Client: The target is an archaeal putative nucleic acid-binding protein containing a PIN domain.

Target sequence: MIVIDASAIAKYVLKEEHWEQVRDYLTAEPRSLDLALAEVSNAIWKHQVIYRKISSSEAKVLFKVLQKLGADVLILESFVGYLSGATEIAVKLGLDVVFIE

Starting antibody Fv: VH: QVQLQQSGPELVKPGASVKMSCKASGYTYMFDIYGWVKQRTGQGLEWIGEILPDVDEIYYNEKFKDKATLTADKSSNTAYMQLSSLTSEDSAVYFCARRWLFGPPNFDYWGQGTTVTVSS VL: DIELTQSPASLSASVGETVTITCRASGNIDDELAWYQQKQGKSPQLLVYKASNLADGVPSRFSGSGSGTQYSLKINSLQPEDFGSYYCQHSRFLFYRTFGGGTKLEIK

Predicted structure:
């Protein structure tokens, strides 16, 4: 089982340094949170609007590619469901819920 | 390895249309892009356009936007190009070529070419 | 839009010689330049991408160089199989591609 976060997906979609390693992981039924799609979408937007490294037409294609990855390649787990489980454990154990970046 | 097999030569009359195919076989990836290139006898290469079938994106060189129509059938790994309103200027060899969206932005596999002859 | 000017348009050389073909871009293309070889009667084949990276299976006697608007393909120690035409190409990530006019290399 391989777990892939938003930064790894962003490397693949944005063709960043070492994106080839991410490609190999994508063939192994990778798992991620559905929130990661939102984070990668923001990275694509920044590359278009803030960094101006890609055109709006290129960004549109990358958003479609990201949607296709989420539908057909990634095994997405619910972020909300994960939070609910983590909160339940933390309440039972008297722990605070902590988000990890 | 990817192999691209193009359809056979076409002899057609002015004003007609022709549709040619490019079938990919061997190891193919999601997000392969199929491009089309024109070469008239003794002349250079012209990019016509490309199609990214997995997300239904099609891109044309403006020069060919009213001449060529690109389609693809994802289930058979086949790209198509239709040329319309043929004239003698359309007599050429037409190559299909492949690249991967996240690889180099250059065509690394090429078909053998389809010769189109427009005779008056 | 970017225009590519190749030179020379044609050139003759003997087996064993070293030749250089040039490609000038009308504006800075940030090493987004490729070289293709086309032998007579055959499809083009990618030789070099991103200005200087050899494609898989390309002999080390081929090398690409340059930056900005000026790029070159060098062929050391020409072999009989190097006869044919050579094209530079500029491309962006998506959509935009243009070829140079080509250089015909004839082996004496």
């Amino acid at each position: 089982m391989i777990v892939i976060d938003a930064s790894a997906i962003a490397k693949y979609v944005l063709k960043e340094e070492h994106w080839e390693q991410v490609r190999d992981y994508l063939t192994a039924e990778p798992r991620s949170l559905d929130l990661a799609l939102a984070e990668v979408s923001n990275a694509i937007w920044k590359h278009q609007v803030i960094y101006r490294k890609i055109s709006s037409s290129e960004a549109k294609v990358l958003f479609k590619v990201l949607q296709k990855l989420g539908a057909d390649v990634l095994i997405l787990e619910s972020f909300v469901g994960y939070l609910s489980g983590a909160t339940e454990i933390a309440v039972k154990l008297g722990l605070d819920v902590v988000f990890i970046e | 390895q990817v192999q691209l097999q193009q359809s056979g030569p076409e002899l057609v009359k002015p004003g007609a249309s022709v549709k040619m195919s490019c079938k990919a076989s061997g190891y193919t990836y999601m997000f392969d892009i199929y491009g089309w290139v024109k070469q008239r006898t003794g002349q250079g290469l012209e990019w016509i356009g490309e199609i990214l079938p997995d997300v239904d994106e099609i891109y044309y060189n403006e020069k060919f936007k009213d001449k060529a129509t690109l389609t693809a059938d994802k289930s058979s790994n086949t790209a198509y190009m239709q040329l319309s309103s043929l004239t003698s200027e359309d007599s050429a060899v037409y190559f299909c070529a492949r690249r991967w969206l996240f690889g180099p932005p250059n065509f690394d596999y090429w078909g053998q070419g389809t010769t189109v002859t427009v005779s008056s | 839009d970017i225009e590519l000017t190749q030179s020379p348009a044609s050139l003759s050389a003997s087996v064993g010689e070293t030749v250089t073909i040039t490609c000038r871009a009308s504006g800075n293309i940030d090493d987004e330049l490729a070289w293709y070889q086309q032998k007579q009667g055959k499809s083009p084949q990618l030789l070099v991408y991103k200005a200087s990276n050899l494609a898989d299976g390309v002999p080390s006697r081929f090398s690409g160089s340059g930056s900005g608007t000026q790029y070159s393909l060098k062929i050391n120690s020409l072999q009989p199989e190097d006869f044919g035409s050579y094209y530079c190409q500029h491309s962006r990530f998506l959509f935009y591609r243009t070829f140079g006019g080509g250089t015909k290399l004839e082996i004496k």

Consultant: Every complex discussed here is modelled, so structures and binding outcomes alike are predictions rather than measurements.

Client: Numbering each chain sequentially, with H: for heavy, L: for light and no prefix for the target, how does H:F31H in CDR-H1 fare?

Consultant: It comes out behind the starting design in the prediction. H:F31 rests against V65, K68 and L69 on a target helix, whereas the histidine candidate has no reliable placement. This largely nonpolar patch probably suits a smaller, more polar ring poorly.

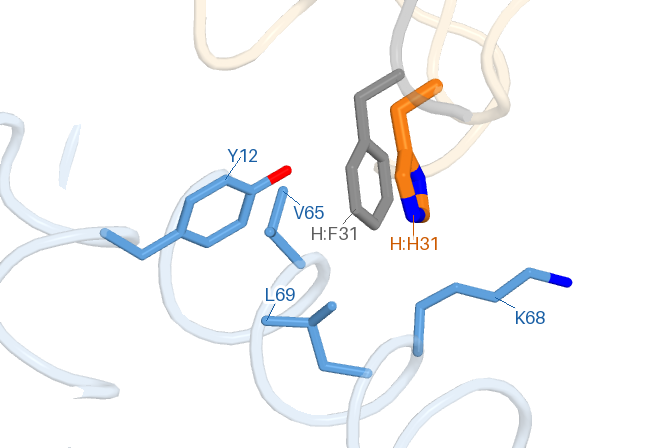
H:F31H overlaid on the earlier pose near Y12, V65, K68 and L69, with the old side chain gray, the new one orange and target residues blue. These views use one predicted model apiece and draw its polar contacts as dashes; only those that persist from model to model count as bonds in the text.

Client: What about H:D54W with H:E57V, both in CDR-H2?

Consultant: The pair is predicted to weaken binding. H:D54 only grazes K68, but H:E57 touches V61 and forms a salt bridge with K64. Valine cannot keep that charge pairing, a plausible cost, though the new pose is uncertain and neither edit is isolated.

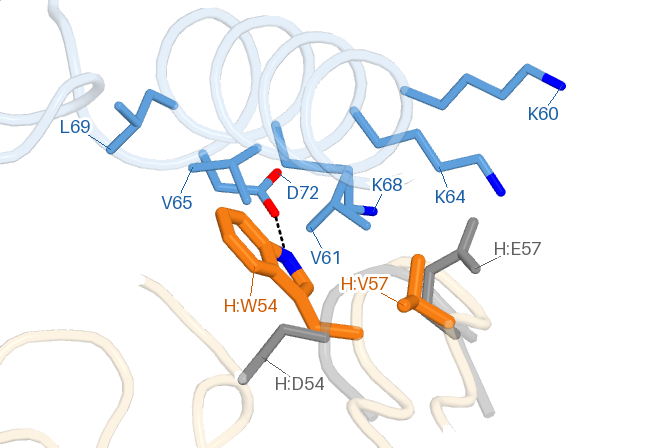
H:D54W and H:E57V with nearby V61, K64 and K68.

Client: And H:V55L in CDR-H2 with L:R97Y in CDR-L3?

Consultant: Predicted binding is about unchanged, and the start remains the incumbent. Leucine keeps valine's contacts with K64 and V65 and reaches K68, while neither residue at L:97 steadily engages the target. Losses elsewhere may offset the gain: H:M30 leaves K68, H:E57 leaves V61 and H:L101 leaves V65.

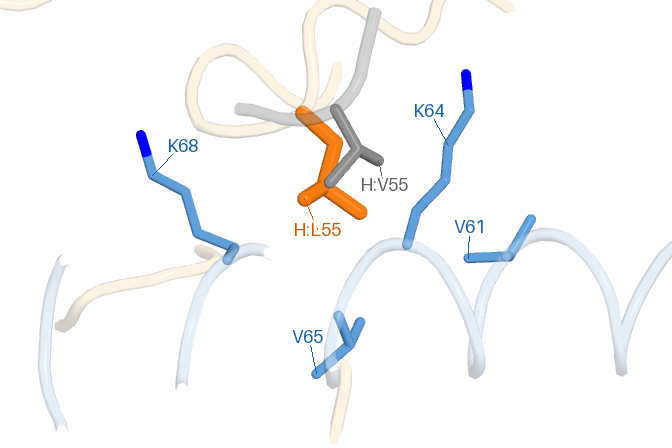
H:V55L beside V61, K64, V65 and K68.

Client: What happens with H:L101Y in CDR-H3 and L:F93K in CDR-L3?

Consultant: The predicted effect is negative. In the incumbent, H:L101 meets V65 and L:F93 lies against E58 and L62; the candidate cannot be placed with confidence. Lysine might complement E58, but the nonpolar surfaces of L62 and V65 may favor the original side chains.

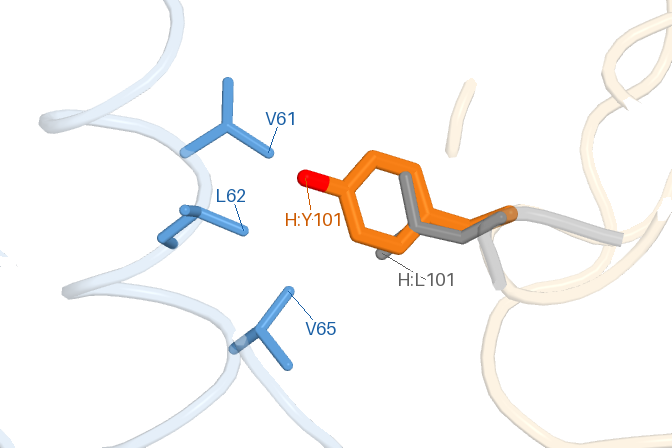
H:L101Y near V61, L62 and V65.

Client: How about L:F93W alone?

Consultant: It is predicted to strengthen binding and becomes the incumbent. Tryptophan touches E58 and L62 as phenylalanine does, perhaps covering them more fully with its larger ring. Elsewhere, H:F102 gains a backbone hydrogen bond to K15, while L:L94 loses its backbone bond to E58 and H:L101 leaves V65.

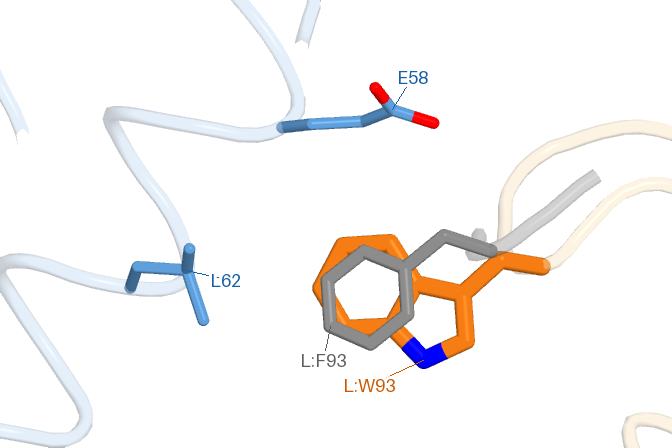
L:F93W beside E58 and L62.

Client: What do H:F102L in CDR-H3 and L:L94Q in CDR-L3 do?

Consultant: This candidate is expected to be a weaker binder. H:F102 nestles among Y12, V13, W19, L62 and V65, and L:L94 contacts E58 and V61. No dependable pose emerges after the edits. Removing the ring and introducing a polar amide could each erode hydrophobic packing.

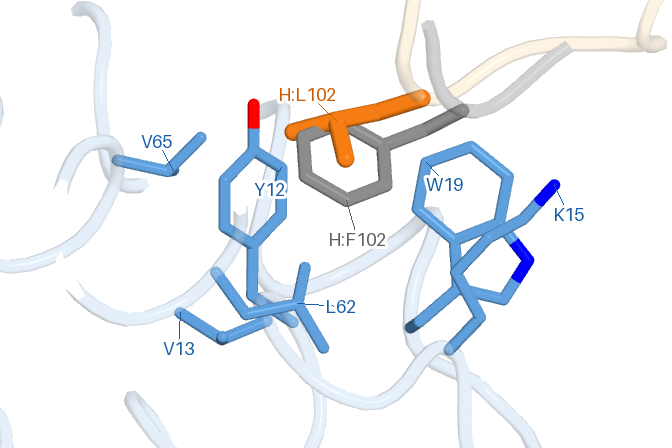
H:F102L among Y12, V13, W19, L62 and V65.

Client: And H:D56F in CDR-H2?

Consultant: It is predicted to diminish binding. Aspartate only brushes K64, and phenylalanine finds no lasting partner, so the added hydrophobic surface seems to go unused. The backbone hydrogen bond from H:G103 to K15 also disappears.

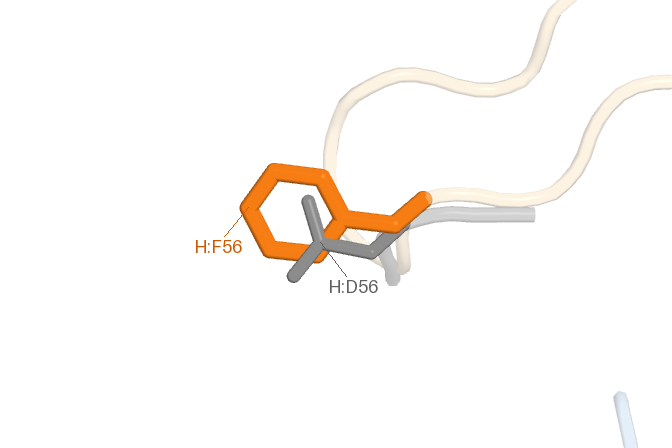
H:D56F, with no target residue close enough to draw.

Client: How does H:V55I with H:F102Y compare?

Consultant: It comes out far ahead in the prediction, and both edits join the incumbent. Isoleucine retains the contacts with K64 and V65. Tyrosine keeps Y12, V13 and W19, trades L62 and V65 for packing against K15, and hydrogen bonds to the V13 backbone, presumably through its hydroxyl. H:D54 also settles against K68, while H:G103 loses its bond to K15. This candidate alone cannot divide the credit.

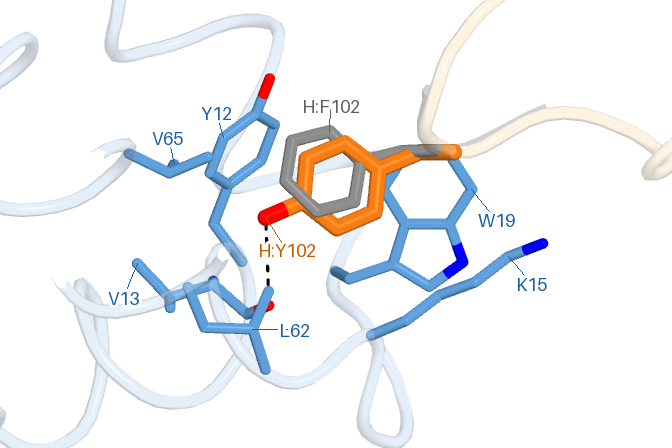
H:F102Y among Y12, V13, K15 and W19.

Client: What about H:F31S together with H:Y59F in CDR-H2?

Consultant: They are predicted to weaken binding greatly. H:Y59 has just a glancing contact with V61, whereas H:F31 covers V65, K68 and L69. The new pose is unresolved, but losing that ring to a small, polar serine is the likelier cause, in keeping with the histidine result.

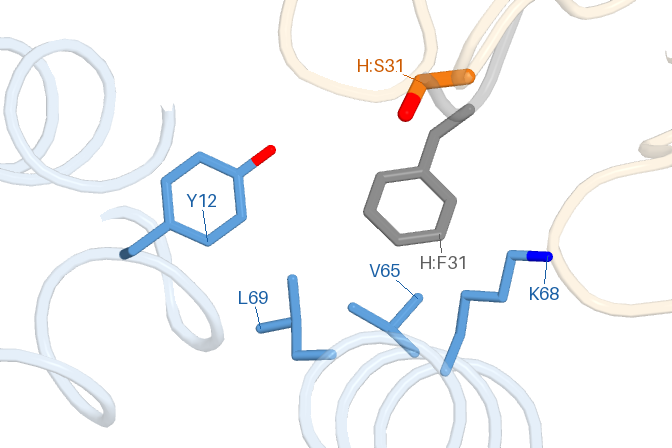
H:F31S overlaid on the earlier pose near Y12, V65, K68 and L69.

Client: What does the reversal H:Y102F show?

Consultant: Its predicted effect is negative. The ring returns to L62 and V65 but loses W19 and the hydrogen bond to V13, and H:D54 leaves K68. Because H:I55 stays, this isolates a benefit from tyrosine, probably from its hydroxyl anchoring the ring to the target backbone.

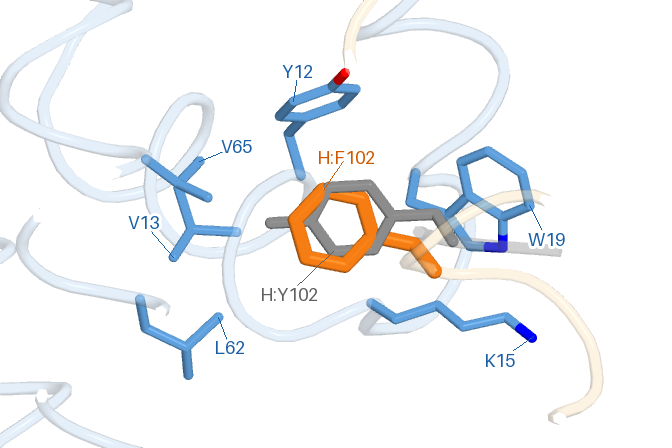
H:Y102F among Y12, V13, K15, W19, L62 and V65.

Client: And if H:Y102F comes with H:W100Y, also in CDR-H3?

Consultant: That candidate comes out behind in the prediction. H:Y100 keeps tryptophan's contacts with W19 and R23 and adds a hydrogen bond to Y12, but H:F102 lacks the incumbent's bonds to V13 and K15. The new bond apparently does not compensate.

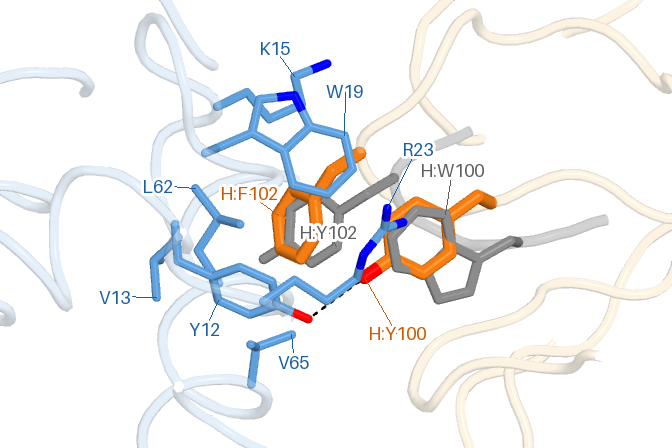
H:W100Y and H:Y102F near Y12, V13, K15, W19 and R23.

Client: How do H:I55Q and H:Y102Q fare?

Consultant: The result is expected to be a much weaker binder. The edits replace the branched hydrocarbon against K64 and V65 and the ring against Y12, V13, K15 and W19, leaving no trustworthy pose. Glutamine can form hydrogen bonds, but it probably cannot reproduce that packing.

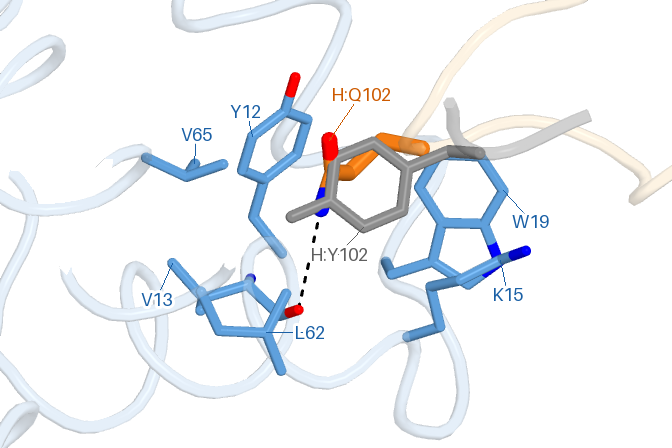
H:Y102Q among Y12, V13, K15 and W19.

Client: What about H:F31Y with H:D54E?

Consultant: The predicted effect is strongly negative. Both original residues touch K68, with H:F31 also against V65 and L69, and the candidate's placement is uncertain. A hydroxyl may be unwelcome on that nonpolar patch, or the longer acid may fit badly. Even conservative edits can be costly.

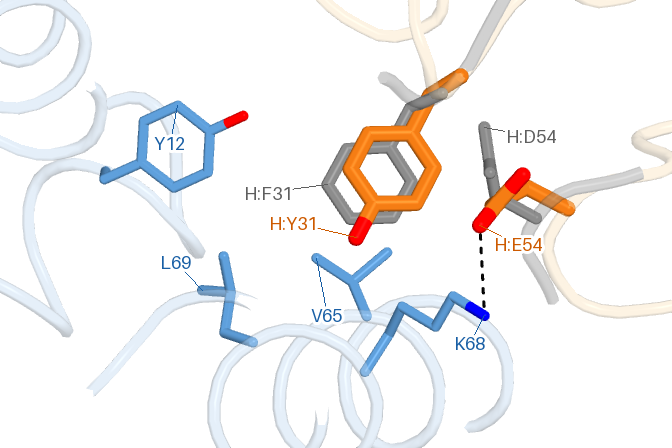
H:F31Y and H:D54E near Y12, V65, K68 and L69.

Client: And H:E57D with H:G103Q in CDR-H3?

Consultant: Together they are predicted to diminish binding sharply. H:E57 in the incumbent bridges to K60 and K64, while the shorter aspartate reaches only K64. Glycine skims K15, whereas glutamine meets W19 and E20. L:K50 also ends up near the like-charged K15, and L:F95 leaves S57. Poorer charge pairing and a disturbed loop could both contribute.

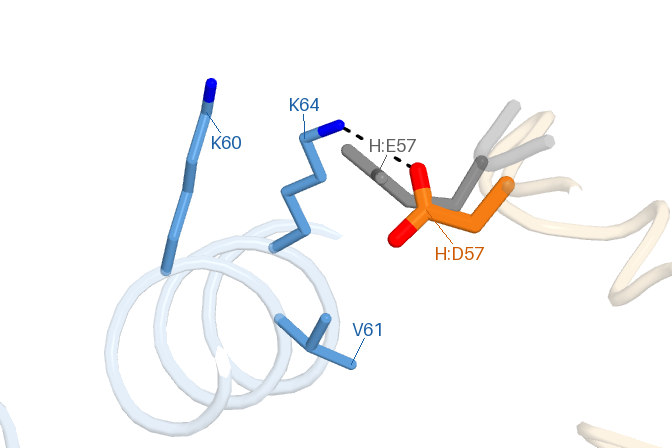
H:E57D beside K60, V61 and K64.

Client: What comes of H:L52I in CDR-H2 with L:R97A?

Consultant: The pair is predicted to boost binding and is carried forward. Neither position has a steady target contact before or after, so direct contacts do not explain it. H:D54 gains a salt bridge with K68 and L:W93 reaches V61, suggesting an indirect adjustment of the loops.

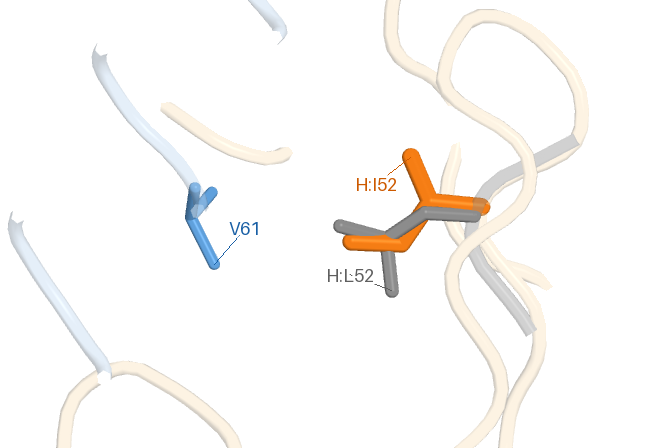
H:L52I with V61 nearby.

Client: How about H:W100F with H:G103F?

Consultant: This candidate comes out far behind in the prediction. H:W100 lies against W19 and R23, but its replacement scarcely reaches R23. H:F103 gains packing against K15 and W19, yet the salt bridges from H:D54 to K68 and H:E57 to K60 vanish. As with glutamine, bulk in place of H:G103 may shift the wider interface.

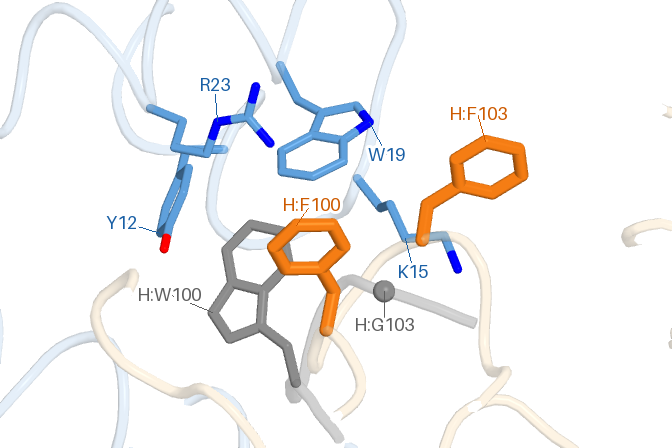
H:W100F and H:G103F near Y12, K15, W19 and R23.

Client: Which design is best overall?

Consultant: The incumbent carrying H:L52I, H:V55I, H:F102Y, L:F93W and L:R97A. It is expected to be a much stronger binder than the start, and its interface is modelled with confidence.

Final sequence: VH: QVQLQQSGPELVKPGASVKMSCKASGYTYMFDIYGWVKQRTGQGLEWIGEIIPDIDEIYYNEKFKDKATLTADKSSNTAYMQLSSLTSEDSAVYFCARRWLYGPPNFDYWGQGTTVTVSS VL: DIELTQSPASLSASVGETVTITCRASGNIDDELAWYQQKQGKSPQLLVYKASNLADGVPSRFSGSGSGTQYSLKINSLQPEDFGSYYCQHSRWLFYATFGGGTKLEIK

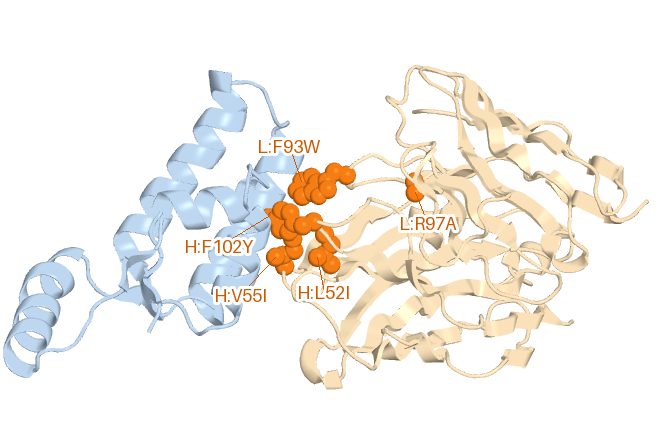
The final complex, with the target pale blue, the binder pale orange and side chains that differ from the start as orange spheres.

Client: So what does this target want from a binder?

Consultant: The predictions favor hydrophobic packing along the helix from S57 to L69: phenylalanine at H:31 against V65 and L69, an aliphatic residue such as isoleucine at H:55, and tryptophan at L:93 beside L:L94 and L:F95. Acids complement that helix's lysines, with H:D54 at K68 and the longer H:E57 spanning K60 and K64. On the neighboring patch, they favor H:W100 against W19 and R23, and tyrosine at H:102, which combines ring packing with a hydrogen bond to V13.

They argue against histidine at H:31 and phenylalanine at H:56 or H:102. Less firmly, because the evidence comes from paired edits, they also disfavor other polar residues at H:31, nonaromatic residues at H:102, a smaller ring at H:100, a shorter or uncharged side chain at H:57, and bulk in place of H:G103.